Student: The target is the 23S rRNA (uracil-5-)-methyltransferase RumA from Bacteroidota.

Target sequence: MKKVFTDDFIATYGTPDVVITDPPREGMHKDVVKQLLKILPKRIVYVSCNSATQARDLSLLSDHYLIKKVQPVDMFPHTQHVENVVLLEGIHV

Starting minibinder: QESKLYEFVERVKIDGEEENLLIFTDDNDSPLAALFRLKKSIEEFSKIFKSKVLKSLLKELEERPEDFIEIRAAFLLSLMGFSYEKI

The predicted pose of the binder on its target:
Amino acid sequence: MKKVFTDDFIATYGTPDVVITDPPREGMHKDVVKQLLKILPKRIVYVSCNSATQARDLSLLSDHYLIKKVQPVDMFPHTQHVENVVLLEGIHV
Amino acid sequence: QESKLYEFVERVKIDGEEENLLIFTDDNDSPLAALFRLKKSIEEFSKIFKSKVLKSLLKELEERPEDFIEIRAAFLLSLMGFSYEKI
Repeated sequence: MKKVFTDDFIATYGTPDVVITDPPREGMHKDVVKQLLKILPKRIVYVSCNSATQARDLSLLSDHYLIKKVQPVDMFPHTQHVENVVLLEGIHV
Repeated sequence: QESKLYEFVERVKIDGEEENLLIFTDDNDSPLAALFRLKKSIEEFSKIFKSKVLKSLLKELEERPEDFIEIRAAFLLSLMGFSYEKI
């Protein structure tokens, strides 16, 4: 597994301000959630095809982020490819 | 198993501010299926919002499908209410 958010990554590319994550139906790996909670980007855009795992992951982030916007993306009413796009913004505490 | 693809776009403008953008994506779909879904999504929302920005993104995707990750990021940020420019 390729590691992001290492000291070398931050020194080369800077600290992320905005993160877009598009995890599989299982949701984000625990390592990704841990890295997001370590870096605390000011915005996260979370794209998901699975509302249950998205809700779980949003709950894990909820001490640090507010849900600012939700936009479903539905290509066709008869398909299983409905995605939900959520904007999270960091809490200034 | 894990199949993480990421692209760090070091200098982008989001609502006129230069920001470090990091993209995590899981590359489970075939490239052709992913491209098709992005095209349909951009097309649909360009009509709903009557958005010149989304129409331009659709044209860009048709001309340079290899820019898929960047164009998808611009689309997602536009849906969330931001303007987006690559520096």

Tutor: All structures and outcomes here are computed predictions, with no experimental check.

Student: What does F24L do? The binder's F24, on strand 2, touches target V4, F5, V19 and T21.

Tutor: Predicted binding is improved, making this the current lead. Leucine loses F5 but keeps the others, plus backbone hydrogen bonds to target I20 and D22. A smaller hydrophobic side chain may fit more easily.

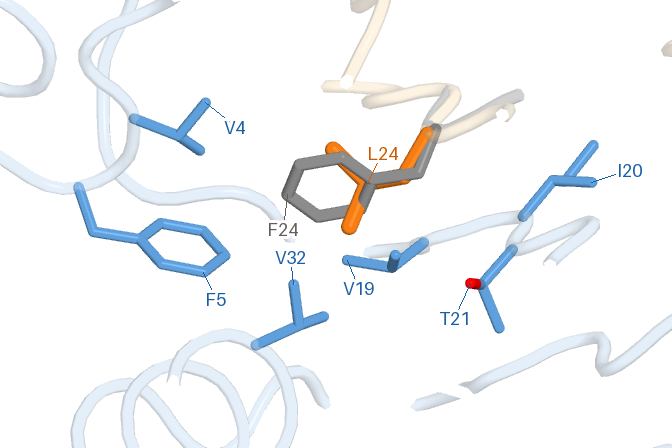
F24L near target V4, F5, V19 and T21, with the old side chain gray, the new orange and target residues blue. Dashes in these pictures mark polar contacts in a single prediction; the text counts only contacts that most of the models share.

Student: And Q1H/R11H/E19V/A73M? Binder Q1, R11 and A73 graze target H29, D17 and I20 respectively; E19 lies against target D17 and forms a salt bridge with K42.

Tutor: This mutant is predicted to bind worse and is dropped. Neither histidine makes steady contact, valine retains only D17, and methionine rests on I20. No single edit can be blamed.

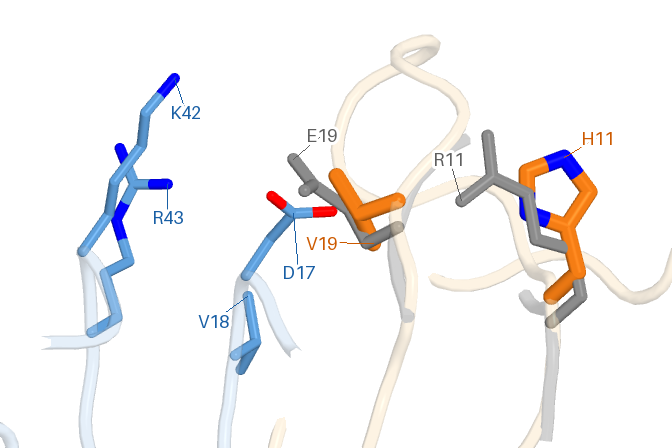
E19V and R11H with target D17, V18, K42 and R43.

Student: What about L22V? This strand 2 leucine touches target V4, F5, P16 and V19.

Tutor: Predicted binding is essentially unchanged, so the current lead stays. Valine touches target F9 and P16 and preserves the backbone bonds to V18 and I20, which may matter more than side-chain reach.

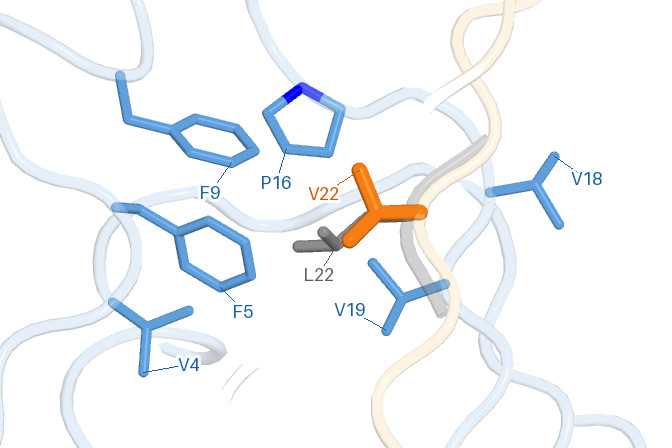
L22V among target V4, F5, F9, P16 and V19.

Student: How does M80D fare? On helix 3, M80 nestles among target V45, K69, V85 and L87.

Tutor: It is computed to be strongly unfavorable. Only the L87 contact survives. Aspartate is short and charged, probably a poor match for this largely hydrophobic patch.

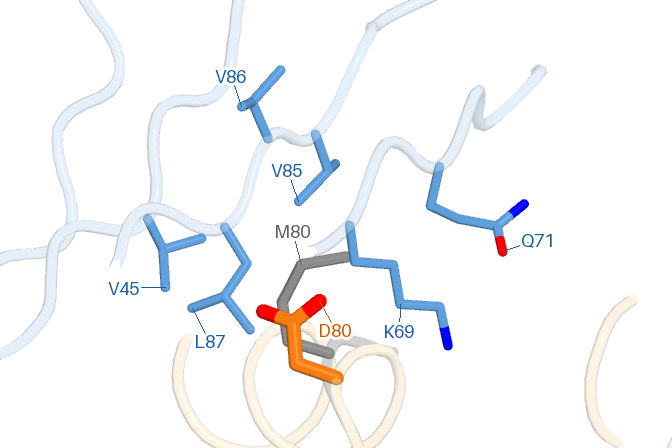
M80D with target V45, K69, V85 and L87.

Student: And F82E, where the binder's loop phenylalanine leans on target R43 and L87?

Tutor: Predicted binding is greatly reduced. Glutamate forms a salt bridge with R43 but loses L87. The charge pair apparently cannot replace the ring's nonpolar packing.

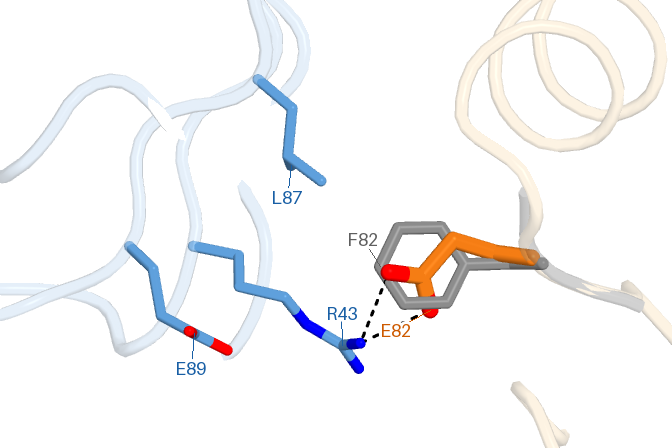
F82E beside target R43, L87 and E89.

Student: What of L22A, replacing the leucine against target V4, F5, P16 and V19?

Tutor: The predicted effect is neutral, and leucine stays. Alanine still reaches F5 and P16 and keeps the backbone bonds, again suggesting that bulk is dispensable here.

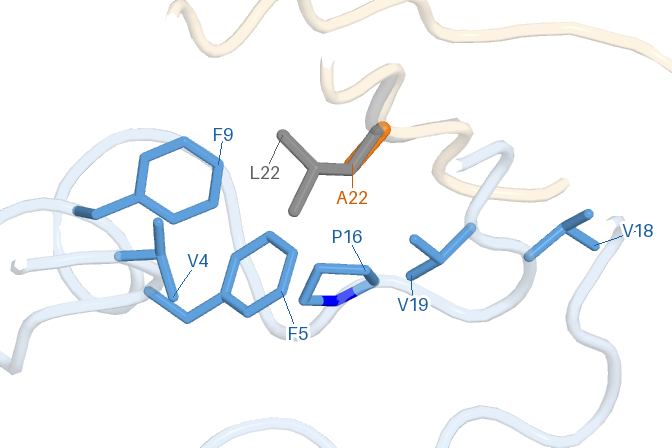
L22A among target V4, F5, P16 and V19.

Student: And its neighbor, L21I? Binder L21 sits against target V18 and I20.

Tutor: The predicted effect is negative. Isoleucine only brushes V18, and binder I14 loses V18 too. Branching nearer the backbone may spoil the fit, despite equal size.

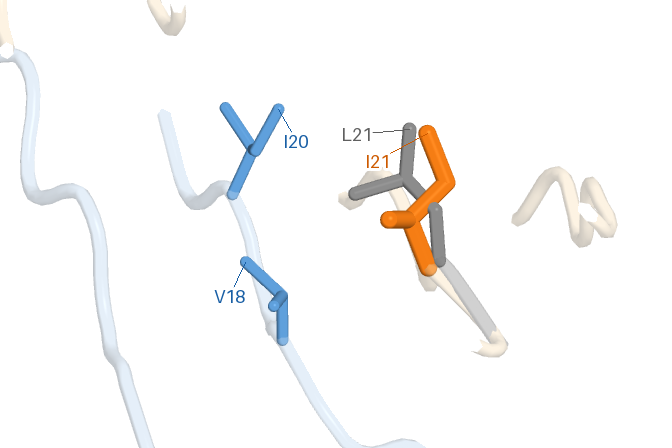
L21I beside target V18 and I20.

Student: What happens with V9P? On strand 1, V9 touches target F9 and Y13.

Tutor: It is predicted to bind better and becomes the current lead. Proline keeps both aromatic partners, while binder L5 gains target K2 and V4, and binder E7 trades its V4 contact for a hydrogen bond to the F5 backbone. The rigid ring may help position this segment.

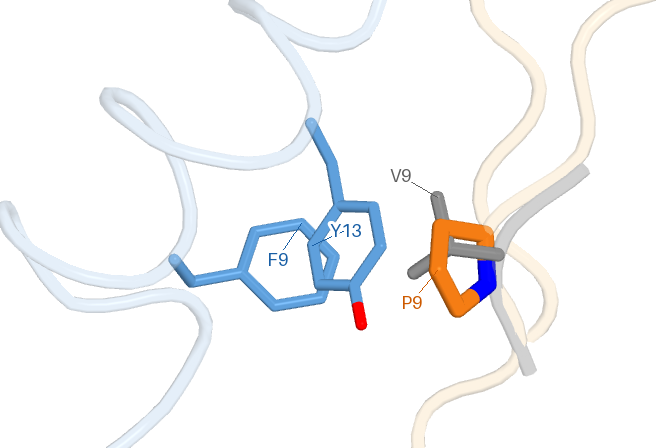
V9P against target F9 and Y13.

Student: How about L22V in this background, where leucine touches target F5, F9 and P16?

Tutor: Predicted binding holds about level, so the edit is not adopted. Valine keeps those partners and the backbone bonds, and seems an equivalent fit.

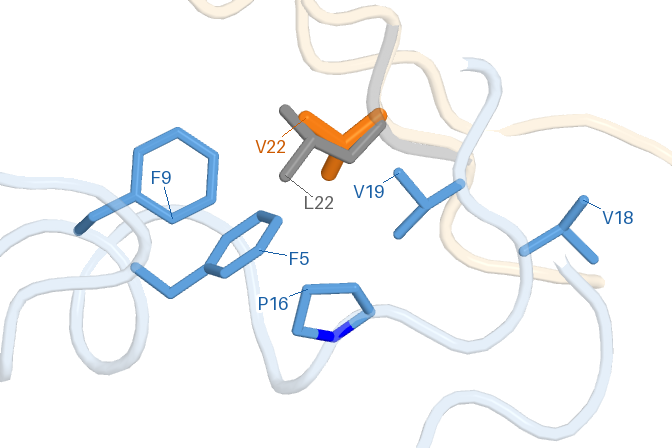
L22V with target F5, F9 and P16.

Student: And F45S? On helix 1, F45 covers target Q71 and V73.

Tutor: Predicted binding is about the same, and phenylalanine stays. Serine scarcely reaches V73, but binder F49 picks up Q71 and binder R37 pairs with target E83, perhaps compensating.

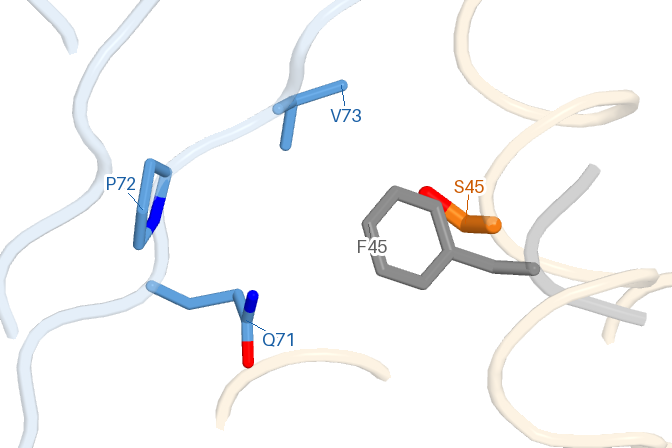
F45S near target Q71, P72 and V73.

Student: What about I23P? This strand 2 isoleucine rests on target I20.

Tutor: The predicted effect is strongly negative. Proline hardly contacts I20, and binder L5 and E7 lose their recent gains. Lacking an amide hydrogen and restricting the backbone, proline probably distorts the strand that pairs with the target.

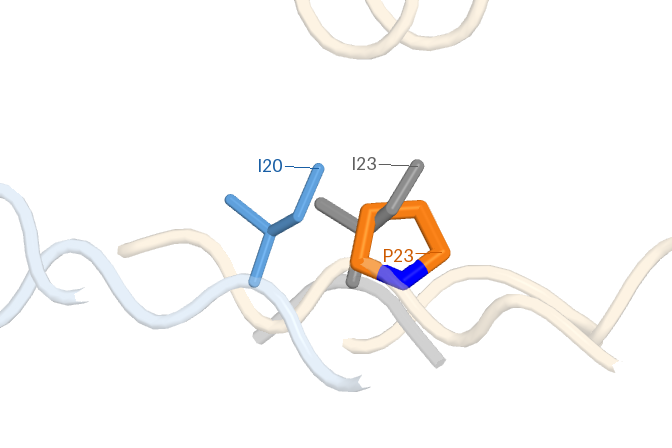
I23P beside target I20.

Student: And E19V/L22V/D26V/E44N? Binder E19 adjoins target D17 and K42, L22 meets target F5, F9 and P16, D26 touches target P24, and E44 has no steady partner.

Tutor: The combination is computed to be favorable and becomes the current lead. The valines keep their neighbors except K42, which pairs with binder E17; asparagine skims target D74. Shedding acidic groups near an acidic surface may help, but no edit earns individual credit: E19V also appeared in a losing mutant, and L22V alone was neutral.

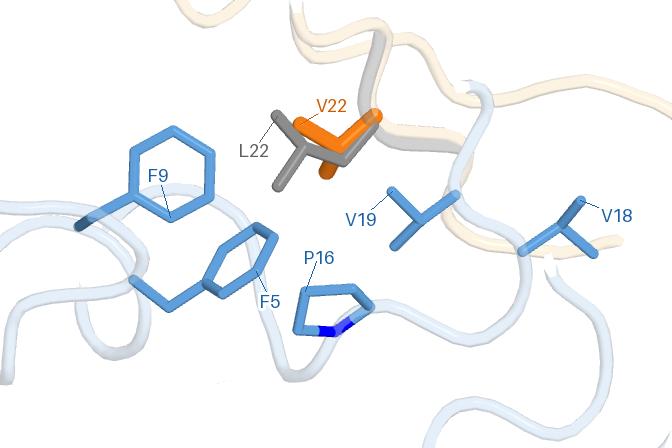
L22V, one of the combined edits, with target F5, F9 and P16.

Student: What does S3D/E7Q/N20D/A73G do? Binder S3 hydrogen-bonds to target K2, E7 meets target V4, F5 and F9, N20 bonds to target T15, D17 and V18, and A73 grazes target I20.

Tutor: Predicted binding is roughly unchanged, so the current lead stands. The K2 and T15 bonds go, and the aspartates approach like charges, target E26 and D17. Glutamine and glycine keep the old contacts. Position 20 retains its backbone pairing, which may explain the tolerance.

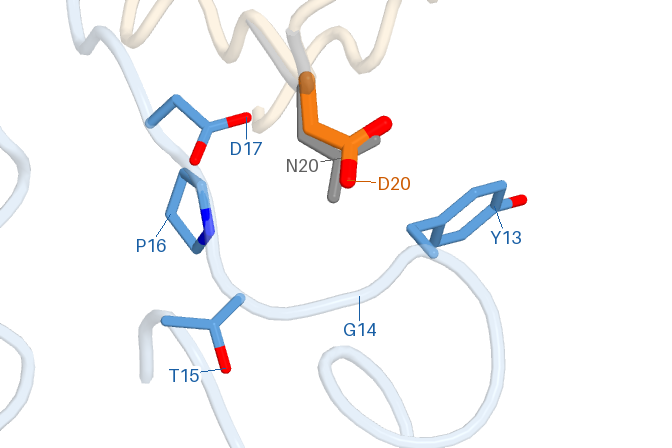
N20D beside target T15, P16 and D17.

Student: And L38T? On helix 1, L38 makes only glancing contact with target M75.

Tutor: It is predicted to bind far worse. Threonine has no steady partner, and binder E2, S3 and E7 lose bonds to the target. So faint an original contact doesn't explain this; leucine may support the binder's own fold.

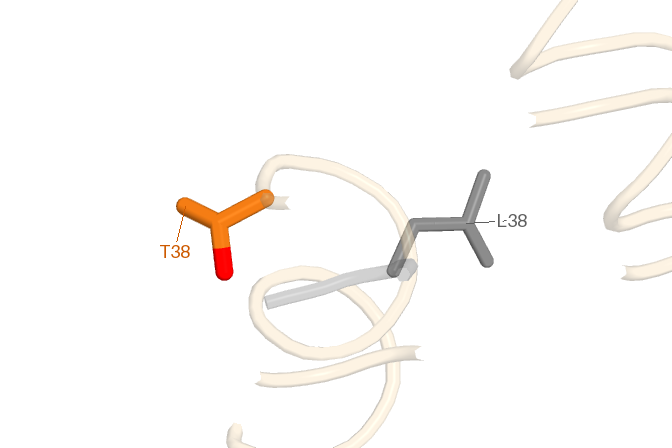
L38T, with the old binder laid onto the new pose and no target residue close enough to draw.

Student: What about A73E, where the helix 3 alanine just reaches target I20?

Tutor: Predicted binding is sharply reduced. Glutamate still only skims I20, and binder R72 loses its salt bridge to target E83. A negative charge beside a hydrophobic residue and near target acids may be costly.

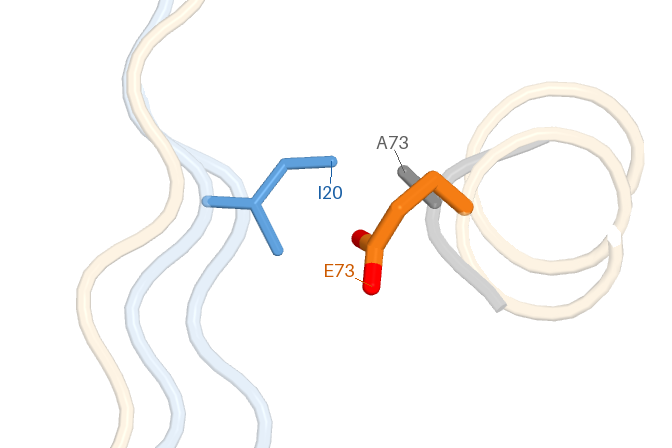
A73E near target I20.

Student: And K4M/V19S/R72H/L79E? Binder K4 grazes target K2, V19 touches target D17, R72 forms salt bridges with target D22 and E83, and L79's backbone bonds to target K69.

Tutor: This mutant is computed to be highly unfavorable. Histidine loses both salt bridges, serine loosens from D17, and the K2 and K69 contacts persist. Losing arginine is a plausible cause, though it is not isolated.

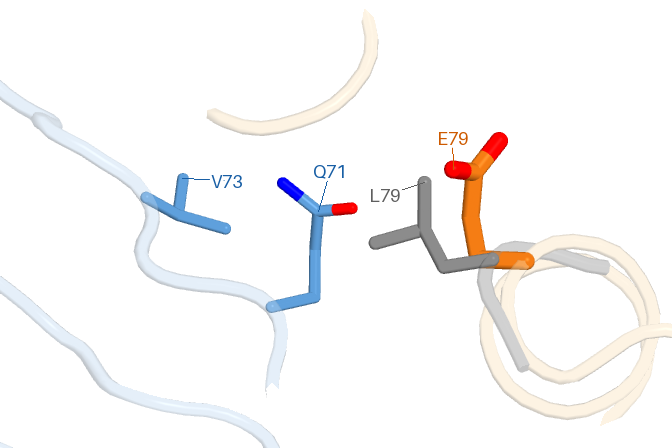
L79E near target Q71 and V73.

Student: How does E7Q do alone? On strand 1, E7 touches target V4 and F9 and hydrogen-bonds to the F5 backbone.

Tutor: Predicted binding is effectively unchanged, and the edit is left out. Glutamine preserves all of those interactions, so the charge seems unnecessary.

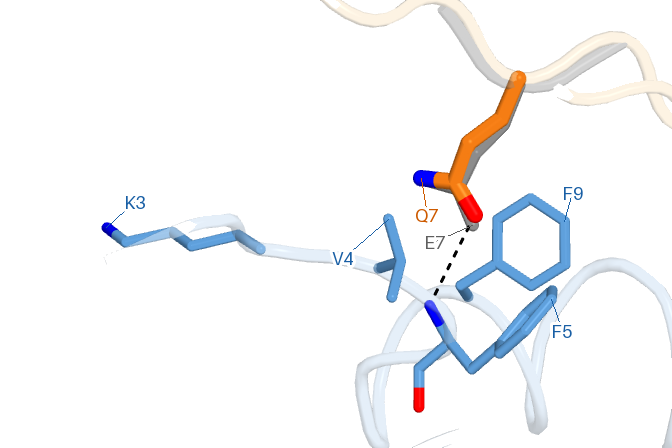
E7Q with target V4, F5 and F9.

Student: Which design is best overall?

Tutor: The one carrying V9P/E19V/L22V/F24L/D26V/E44N, which is predicted to bind far better than the start, with a confidently modelled interface.

Its sequence: QESKLYEFPERVKIDGEEVNLVILTVDNDSPLAALFRLKKSIENFSKIFKSKVLKSLLKELEERPEDFIEIRAAFLLSLMGFSYEKI

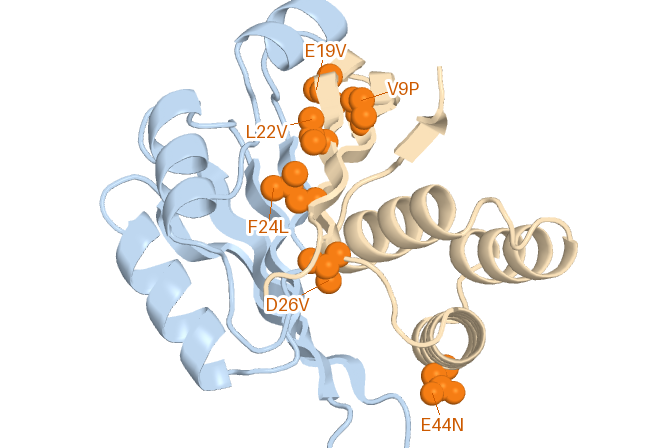
The final complex, with the target pale blue, the binder pale orange and side chains that differ from the start as orange spheres.

Student: So what does this target want from a binder?

Tutor: The predictions favor a strand whose positions 20, 22 and 24 pair through the backbone with target D17, V18, I20 and D22. Along it, they prefer leucine at binder 21 and 24 and isoleucine over proline at 23, while 22 accepts alanine, valine or leucine. Proline suits binder 9, against target F9 and Y13.

They also favor large hydrophobic side chains at binder 80 and 82, covering target V45, V85, L87 and R43, and leucine at 38. Arginine at 72, facing target D22 and E83, is probably worth keeping, whereas 7 and 45 tolerate the substitutions tried. The modelled results argue against acidic residues at 73, 80 and 82, even where one gains a salt bridge.